The binder, a nanobody, covers a surface of large ribosomal subunit protein bL17 where a helix lies beside several strands and an adjoining loop. The surface mixes exposed aliphatic side chains and backbone groups with polar and charged residues.

Target sequence: MSYINKKGKTTSWRLMVIRQQVSEVIANNQITTTLTKAKETRKHVDRIITLAKKNTLASRRAAAAILLDTSISTKDQLIQKLFTDLQKKYTSRNGGYTRILKLGRRKGDNVEEAILQLV

Starting nanobody: QLQLVESGGGLVQAGGSLRLSCTASGFTDWMGWFRQGPGKEREFVASIWISDGSIYYADSVKGRFTISRDNAKNTLYLQMNSLKSEDTAVYYCAARPRSRSSAGYRIMYWGKGTRVTVSS

A model of the two together, with the target as the first chain:
């Protein structure tokens, strides 16, 4: 039995949003988004940094399948940053590559936003 | 590219007051203050949502600090009263540019910080 949410337009759109947010975190070292999206994107940022630490042809291809062009960096520039700068930065750290800082809730719509940033 | 310039830091006796200012170079939808004390991680202090005026304070500063904004000057203020030694930190202004993007995220911009030292 197929999962409609995993294979429908909503699932594909949610994956694209996650890819965009991961790419922006790598490009800008941080993003601001809803607390819920920050927590989900954190998981994928941790995964892509783990790929960088493996630093194999397979891990480079896997990272390339996730990353997108951003306003300040091309996908190729992000791969370079990931597999040189960030790979070296996190050599001795095992997990915990990001921090979430809460920004509070707006009274009008009660949405909590947060900063997701690389440590 | 949004630029933020803080001012108003300095040395003050416990129980005293300071007023911090932060001028932004462009339109924002959120502005706030963070601080980083000696040997501590950066922590949230206060914020304002530009769209509806919602204000939020960290518990440690509630009742003592007041955030406000002058829209005409695009300037954020932090009035700090009843200062304690625990308030000693570098205070950073932070802001998020106003955007009509449907992406659901923004880039946070930070000032260079202004030092506040509270002596006993």
């Amino acid at each position: 039995m197929s999962y409609i949410n995993k294979k429908g337009k909503t699932t594909s759109w949610r994956l694209m949003v996650i890819r965009q947010q991961v790419s922006e975190v790598i490009a800008n070292n941080q993003i601001t988004t809803t607390l819920t999206k920050a927590k989900e994107t954190r998981k994928h940022v941790d995964r892509i940094i783990t790929l960088a630490k493996k630093n194999t042809l397979a891990s480079r291809r896997a990272a390339a399948a996730i990353l997108l062009d951003t306003s300040i960096s091309t996908k190729d520039q992000l791969i370079q940053k990931l597999f040189t700068d960030l790979q070296k930065k996190y050599t001795s750290r095992n997990g915990g590559y990001t921090r979430i800082l809460k920004l509070g809730r707006r009274k009008g719509d009660n949405v909590e936003e947060a900063i997701l940033q690389l440590v | 590219q949004l630029q933020l310039v803080e001012s108003g830091g300095g040395l003050v006796q416990a129980g005293g007051s300071l007023r911090l200012s932060c001028t932004a170079s462009g339109f924002t939808d959120w502005m706030g203050w963070f601080r980083q004390g000696p040997g501590k991680e950066r922590e949230f202090v206060a914020s304002i949502w530009i769209s509806d005026g919602s204000i939020y304070y960290a518990d440690s500063v509630k009742g003592r600090f007041t955030i406000s904004r002058d829209n005409a000057k695009n300037t954020l203020y932090l009035q700090m009263n009843s200062l304690k030694s625990e308030d000693t930190a570098v205070y950073y202004c932070a802001a998020r540019p106003r955007s009509r993007s449907s992406a659901g995220y923004r880039i946070m911009y930070w000032g260079k910080g202004t030092r506040v030292t509270v002596s006993s």

Residues are numbered sequentially along each chain, not by an antibody scheme. All structures and outcomes are computed predictions, untested by experiment. Each mutant is made from, and compared with, the best design so far, called the parent.

## Mutant 1: positions 49 and 105

The binder receives tyrosine in place of Trp49, which rests against target Arg106 and Glu113, and phenylalanine in place of Tyr105, which touches target Gln21 and hydrogen-bonds to Glu24. This mutant is predicted to bind better and becomes the parent.

Tyr49 lies along target residues 104 to 106 and hydrogen-bonds to target Glu113 and the Gly104 backbone. Phe105 touches target Glu24 and Ile31 without a hydrogen bond. The new bonds at position 49 may explain the gain, although the swaps are not tested separately.

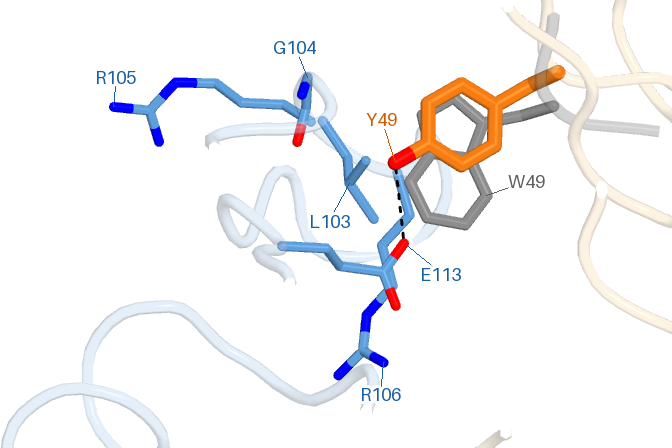
Tyrosine (orange) in place of binder Trp49 (gray), with target residues including Gly104, Arg106 and Glu113 in blue. The close-ups each come from a single predicted structure, whose polar contacts are dashed; some don't hold up in repeat predictions, and the text doesn't count them.

## Mutant 2: positions 49 and 106

Tryptophan goes in place of Tyr49, the partner of target Gly104 and Glu113, and tyrosine in place of binder Arg106, which pairs backbones with target Thr32 and forms a salt bridge with Glu113. The swaps are expected to weaken binding greatly, and the parent stays.

No reliable bound arrangement emerges. Since the starting design docks with Trp49, that residue alone seems an insufficient explanation.

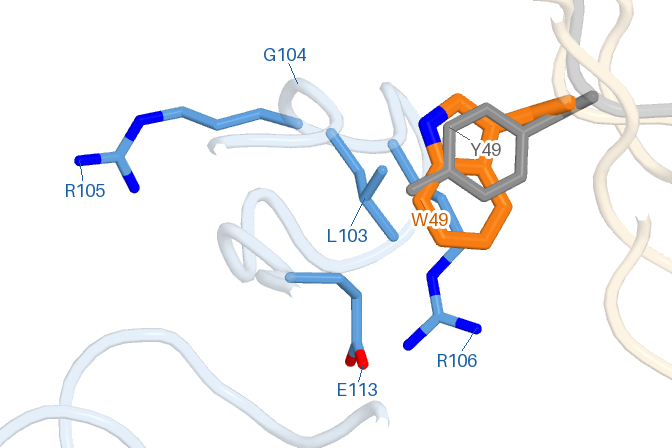
Tryptophan in place of binder Tyr49, beside target Gly104, Arg106 and Glu113.

## Mutant 3: position 30

Valine goes in place of binder Trp30, which lies against target Leu103 and hydrogen-bonds to its backbone. If this swap is introduced, binding is predicted to improve greatly, and it is carried forward.

Val30 still touches Leu103 but loses the hydrogen bond. A compact aliphatic side chain may fit the leucine more comfortably than a bulky indole, though the contacts do not explain so large a gain.

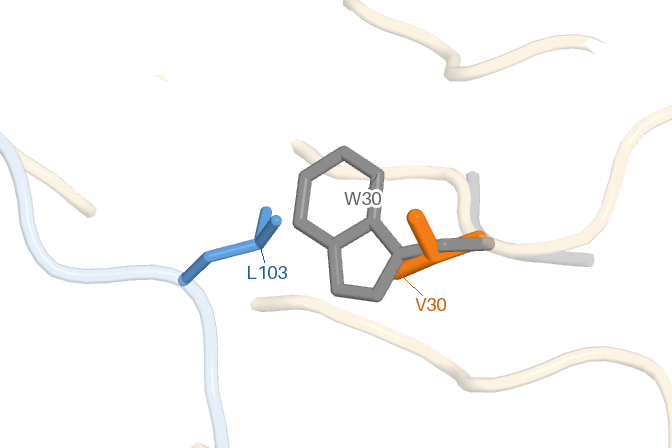
Valine in place of binder Trp30, beside target Leu103.

## Mutant 4: position 105

Tyrosine returns in place of binder Phe105, which now touches target Gln20, Gln21 and Glu24. The predicted effect on affinity is negligible, and the parent is kept.

Tyr105 regains its hydrogen bond to Glu24, perhaps only repaying the cost of removing water from both groups. The result suggests that Tyr49 supplies the gain in mutant 1.

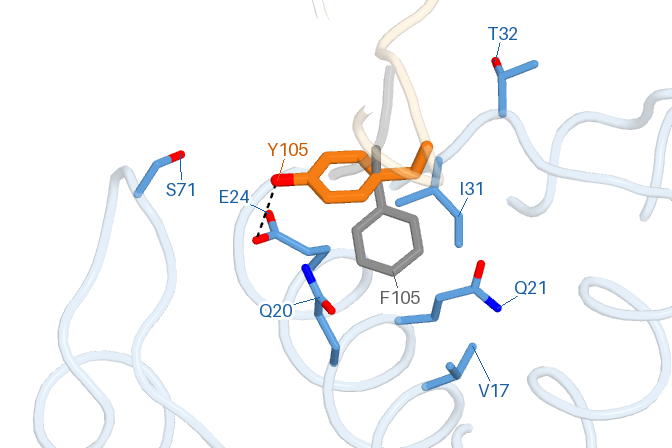
Tyrosine in place of binder Phe105, near target Gln20, Gln21, Glu24 and Ile31.

## Mutant 5: positions 56 and 104

Serine goes in place of binder Tyr56, which covers target Gly104 and Arg105 and bonds to the latter's backbone. Phenylalanine goes in place of the binder's own Gly104, which has no persistent contact. Modelled binding is improved, and both swaps enter the parent.

Ser56 keeps the backbone bond with a smaller side chain, while Phe104 reaches Trp13 on the target helix. The added aromatic packing plausibly helps, but either swap could be responsible.

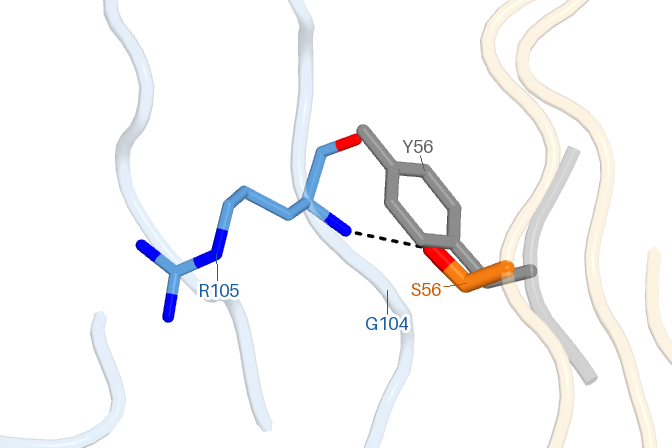
Serine in place of binder Tyr56, beside target Gly104 and Arg105.

## Mutant 6: positions 56 and 106

The binder receives tryptophan in place of Ser56, which bonds to the target Arg105 backbone, and tyrosine in place of Arg106, whose backbone bonds to target Thr32. This mutant is predicted to bind worse and is set aside.

Trp56 rests on target Gly104 and Arg105 without the hydrogen bond. Tyr106 keeps the backbone pairing with Thr32 but loses a further bond to it. Poorer hydrogen bonding at either site may contribute.

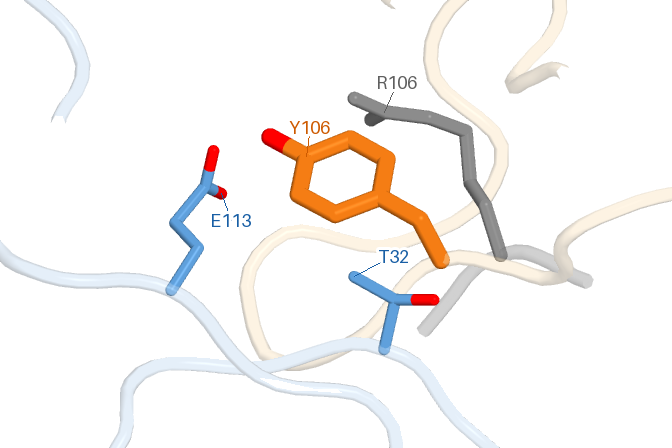
Tyrosine in place of binder Arg106, near target Thr32 and Glu113.

## Mutant 7: position 96

Valine goes in place of binder Arg96, which hydrogen-bonds to target Thr32, forms a salt bridge with Glu113 and lies near the similarly charged target Arg106. The swap is expected to leave binding much as it is, and is not adopted.

Val96 retains only the packing against Thr32. Relief of charge repulsion may offset the lost polar bonds.

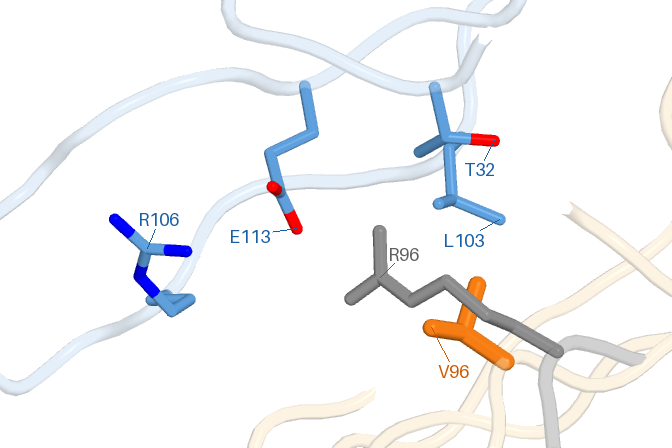
Valine in place of binder Arg96, among target Thr32, Leu103, Arg106 and Glu113.

## Mutant 8: positions 106 and 107

The binder receives phenylalanine in place of Arg106, the backbone partner of target Thr32, and leucine in place of Ile107, which touches target Asn28 and Gln30. If both are introduced, predicted binding stays about the same, so the parent stands.

Both new residues preserve those contacts. Position 106 appears to act mainly through its backbone, with no need for a positive charge.

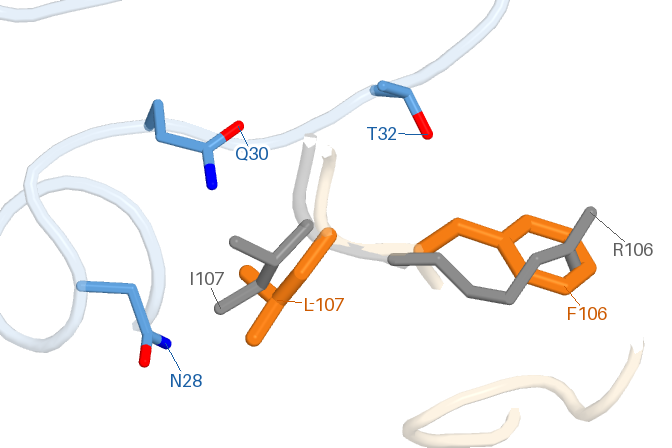
Phenylalanine in place of binder Arg106 and leucine in place of Ile107, beside target Asn28, Gln30 and Thr32.

## Mutant 9: positions 52 and 96

Tryptophan goes in place of binder Asp52, which only grazes target residues 106 to 108, and serine in place of Arg96, the partner of target Thr32 and Glu113. The computed effect on affinity is detrimental, and neither swap is kept.

Trp52 leans on target Lys107, while Ser96 makes no lasting contact. Losing the Thr32 packing that valine preserves may matter, though the bulk of Trp52 could also be responsible.

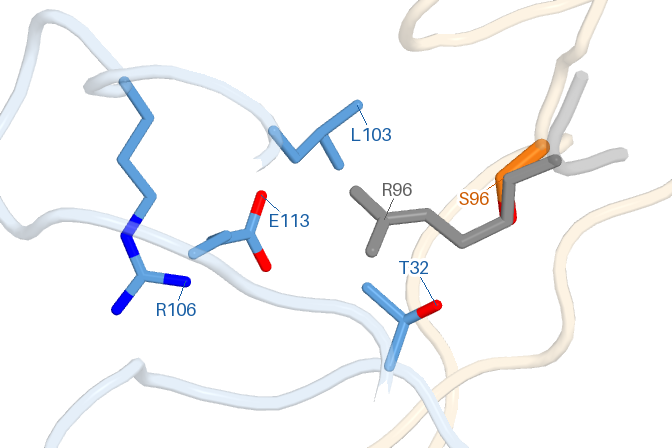
Serine in place of binder Arg96, with target Thr32, Leu103, Arg106 and Glu113.

## Mutant 10: position 52

Serine goes in place of binder Asp52, at the fringe of target Arg106, Lys107 and Gly108. Predicted binding is preserved, and the parent is unchanged.

Ser52 touches target Lys107, and binder Ser54 shifts its hydrogen bond from that residue's backbone to the backbone of target Arg105. The aspartate's charge apparently adds little despite its basic neighbours.

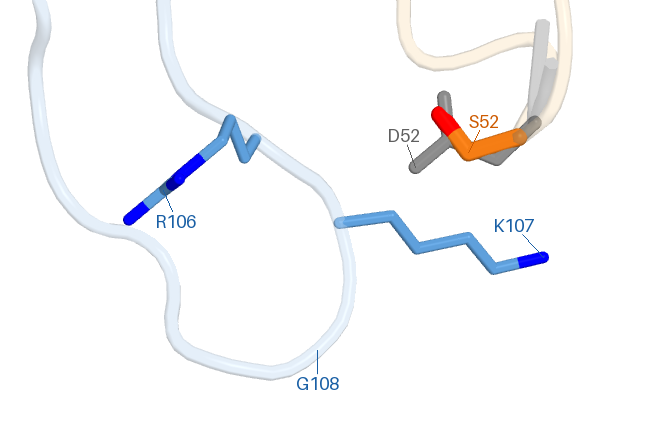
Serine in place of binder Asp52, beside target Arg106, Lys107 and Gly108.

## Mutant 11: position 105

Leucine goes in place of binder Phe105, which sits against target Gln20, Gln21, Glu24 and Ile31. This mutant is predicted to bind about as well as the parent, which is retained.

Leu105 keeps the helix contacts but loses Ile31. Since leucine, phenylalanine and tyrosine all serve, nonpolar bulk probably matters more here than an aromatic ring.

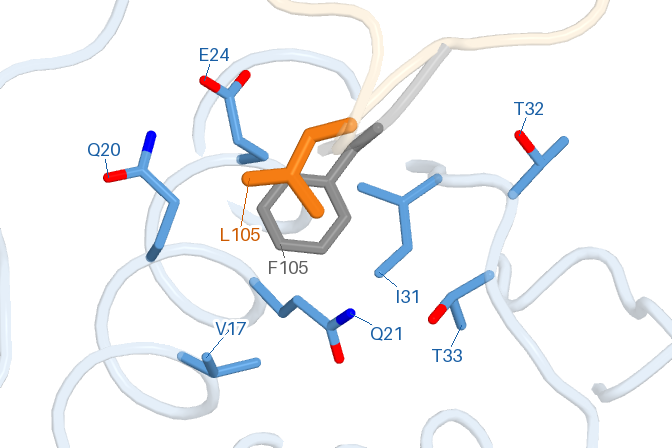
Leucine in place of binder Phe105, near target Gln20, Gln21, Glu24 and Ile31.

## Mutant 12: positions 47 and 56

Histidine goes in place of both binder Ser47 and Ser56, which hydrogen-bond to the backbones of target Leu103 and Arg105, respectively. The pair is expected to weaken binding sharply and is discarded.

The binder can no longer be placed with confidence. Position 56 accommodates large rings in other designs, so crowding at position 47 is a plausible, unproven cause.

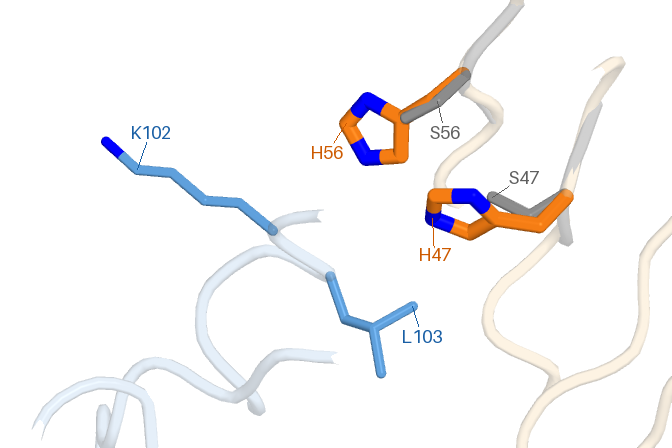
Histidine in place of binder Ser47 and Ser56, with the parent laid onto the new pose and target Lys102 and Leu103 drawn.

## Mutant 13: positions 49 and 106

The binder receives alanine in place of Tyr49, which bonds to target Gly104 and Glu113, and tyrosine in place of Arg106, which pairs with target Thr32. If these swaps are introduced, binding is predicted to weaken greatly, so the parent remains.

No dependable pose is found. Because mutant 6 still docks with Tyr106, removal of the Tyr49 ring and hydroxyl is likely to contribute.

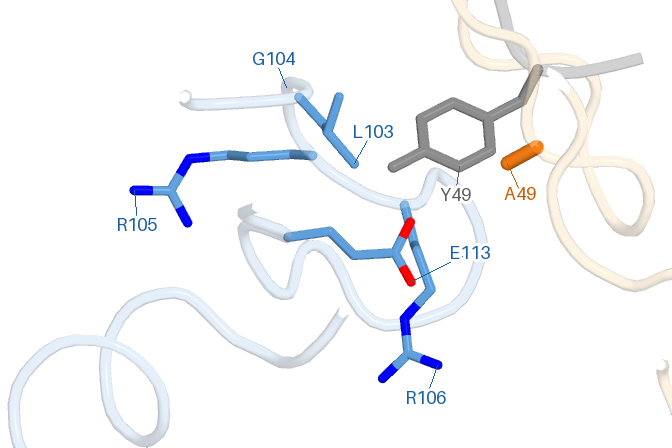
Alanine in place of binder Tyr49, with target Gly104, Arg105, Arg106 and Glu113.

## Mutant 14: positions 47 and 56

Histidine in place of Ser47 and tyrosine in place of Ser56 alter the binder's links to the target backbone at Leu103 and Arg105. The predicted effect on affinity is strongly detrimental, and both serines stay.

The docking is again uncertain. Tyr56 is compatible with earlier parents, which strengthens the suspicion that His47 does not fit so near the target strand.

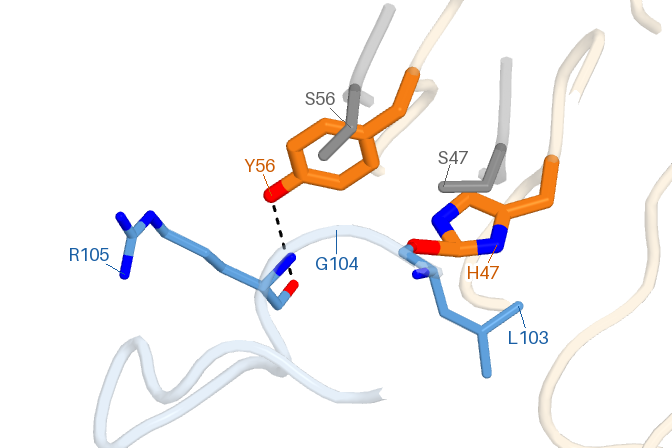
Histidine in place of binder Ser47 and tyrosine in place of Ser56, near target Leu103, Gly104 and Arg105.

## Mutant 15: positions 49 and 108

Tryptophan goes in place of binder Tyr49, the partner of target Gly104 and Glu113. Tyrosine goes in place of binder Met108, which touches target Thr32, Leu103 and Ile115 and bonds through its backbone to Gln30. Modelled binding is severely impaired, and the parent is kept.

There is no trustworthy pose to inspect. Losing the Tyr49 bonds and exchanging a flexible methionine for a rigid ring could each contribute.

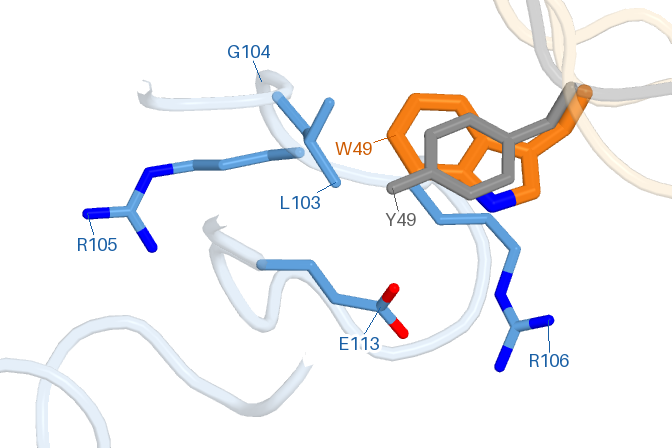
Tryptophan in place of binder Tyr49, with target residues 103 to 106 and Glu113.

## Mutant 16: positions 49 and 52

Phenylalanine in place of binder Tyr49 removes the hydroxyl that bonds to target Gly104 and Glu113, while serine goes in place of Asp52, which skims the target loop. This mutant is predicted to bind worse and is not retained.

Phe49 keeps the ring's packing but not the hydrogen bonds, and Ser52 scarcely reaches target Lys107. As Ser52 alone is neutral, the missing hydroxyl is the likely cause.

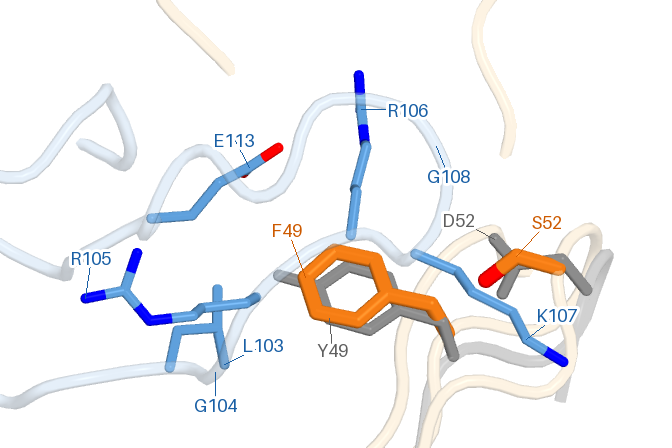
Phenylalanine in place of binder Tyr49 and serine in place of Asp52, near target Gly104, Arg106, Lys107 and Glu113.

## The best design and what the target favors

Mutant 5 is the best overall and is predicted to bind far better than the start, with a confidently modelled interface. It carries Val30, Tyr49, Ser56, Phe104 and Phe105.

Final nanobody: QLQLVESGGGLVQAGGSLRLSCTASGFTDVMGWFRQGPGKEREFVASIYISDGSISYADSVKGRFTISRDNAKNTLYLQMNSLKSEDTAVYYCAARPRSRSSAFFRIMYWGKGTRVTVSS

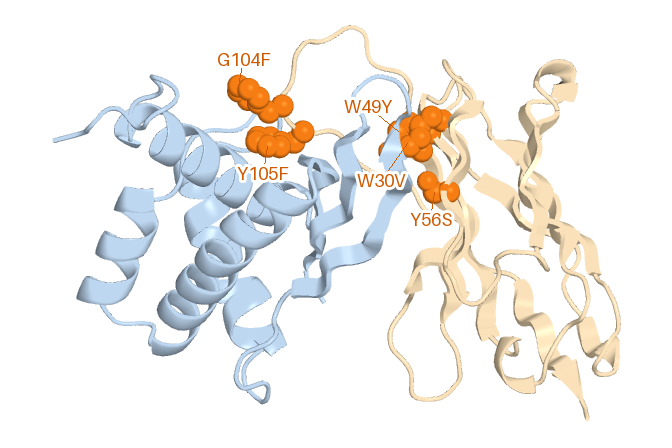
The final complex, with the target pale blue, the binder pale orange and side chains that differ from the start as orange spheres.

Along the target strands, the predictions favor compact valine at binder position 30, against target Leu103, and tyrosine at 49, whose hydroxyl reaches target Glu113 and the Gly104 backbone. Serines at 47, 54 and 56 suit the exposed target backbone. Binder Phe34, Phe44, Met108 and Trp110 cover the nonpolar patch of target Leu101, Leu103 and Ile115, and binder Glu41 pairs with target Arg99, though none of these is tested alone.

Against the helix, the predictions favor a sizeable hydrophobic residue at binder position 105 and possibly an aromatic one at 104. Position 96 accepts arginine or valine, both of which reach target Thr32, while 106 needs mainly its backbone pairing and 52 accepts aspartate or serine. Replacing Tyr49 is best avoided. Binder His47, Trp52, Trp56, Ser96, Tyr106 and Tyr108 also warrant caution, although each is linked to weaker predicted binding only alongside another swap.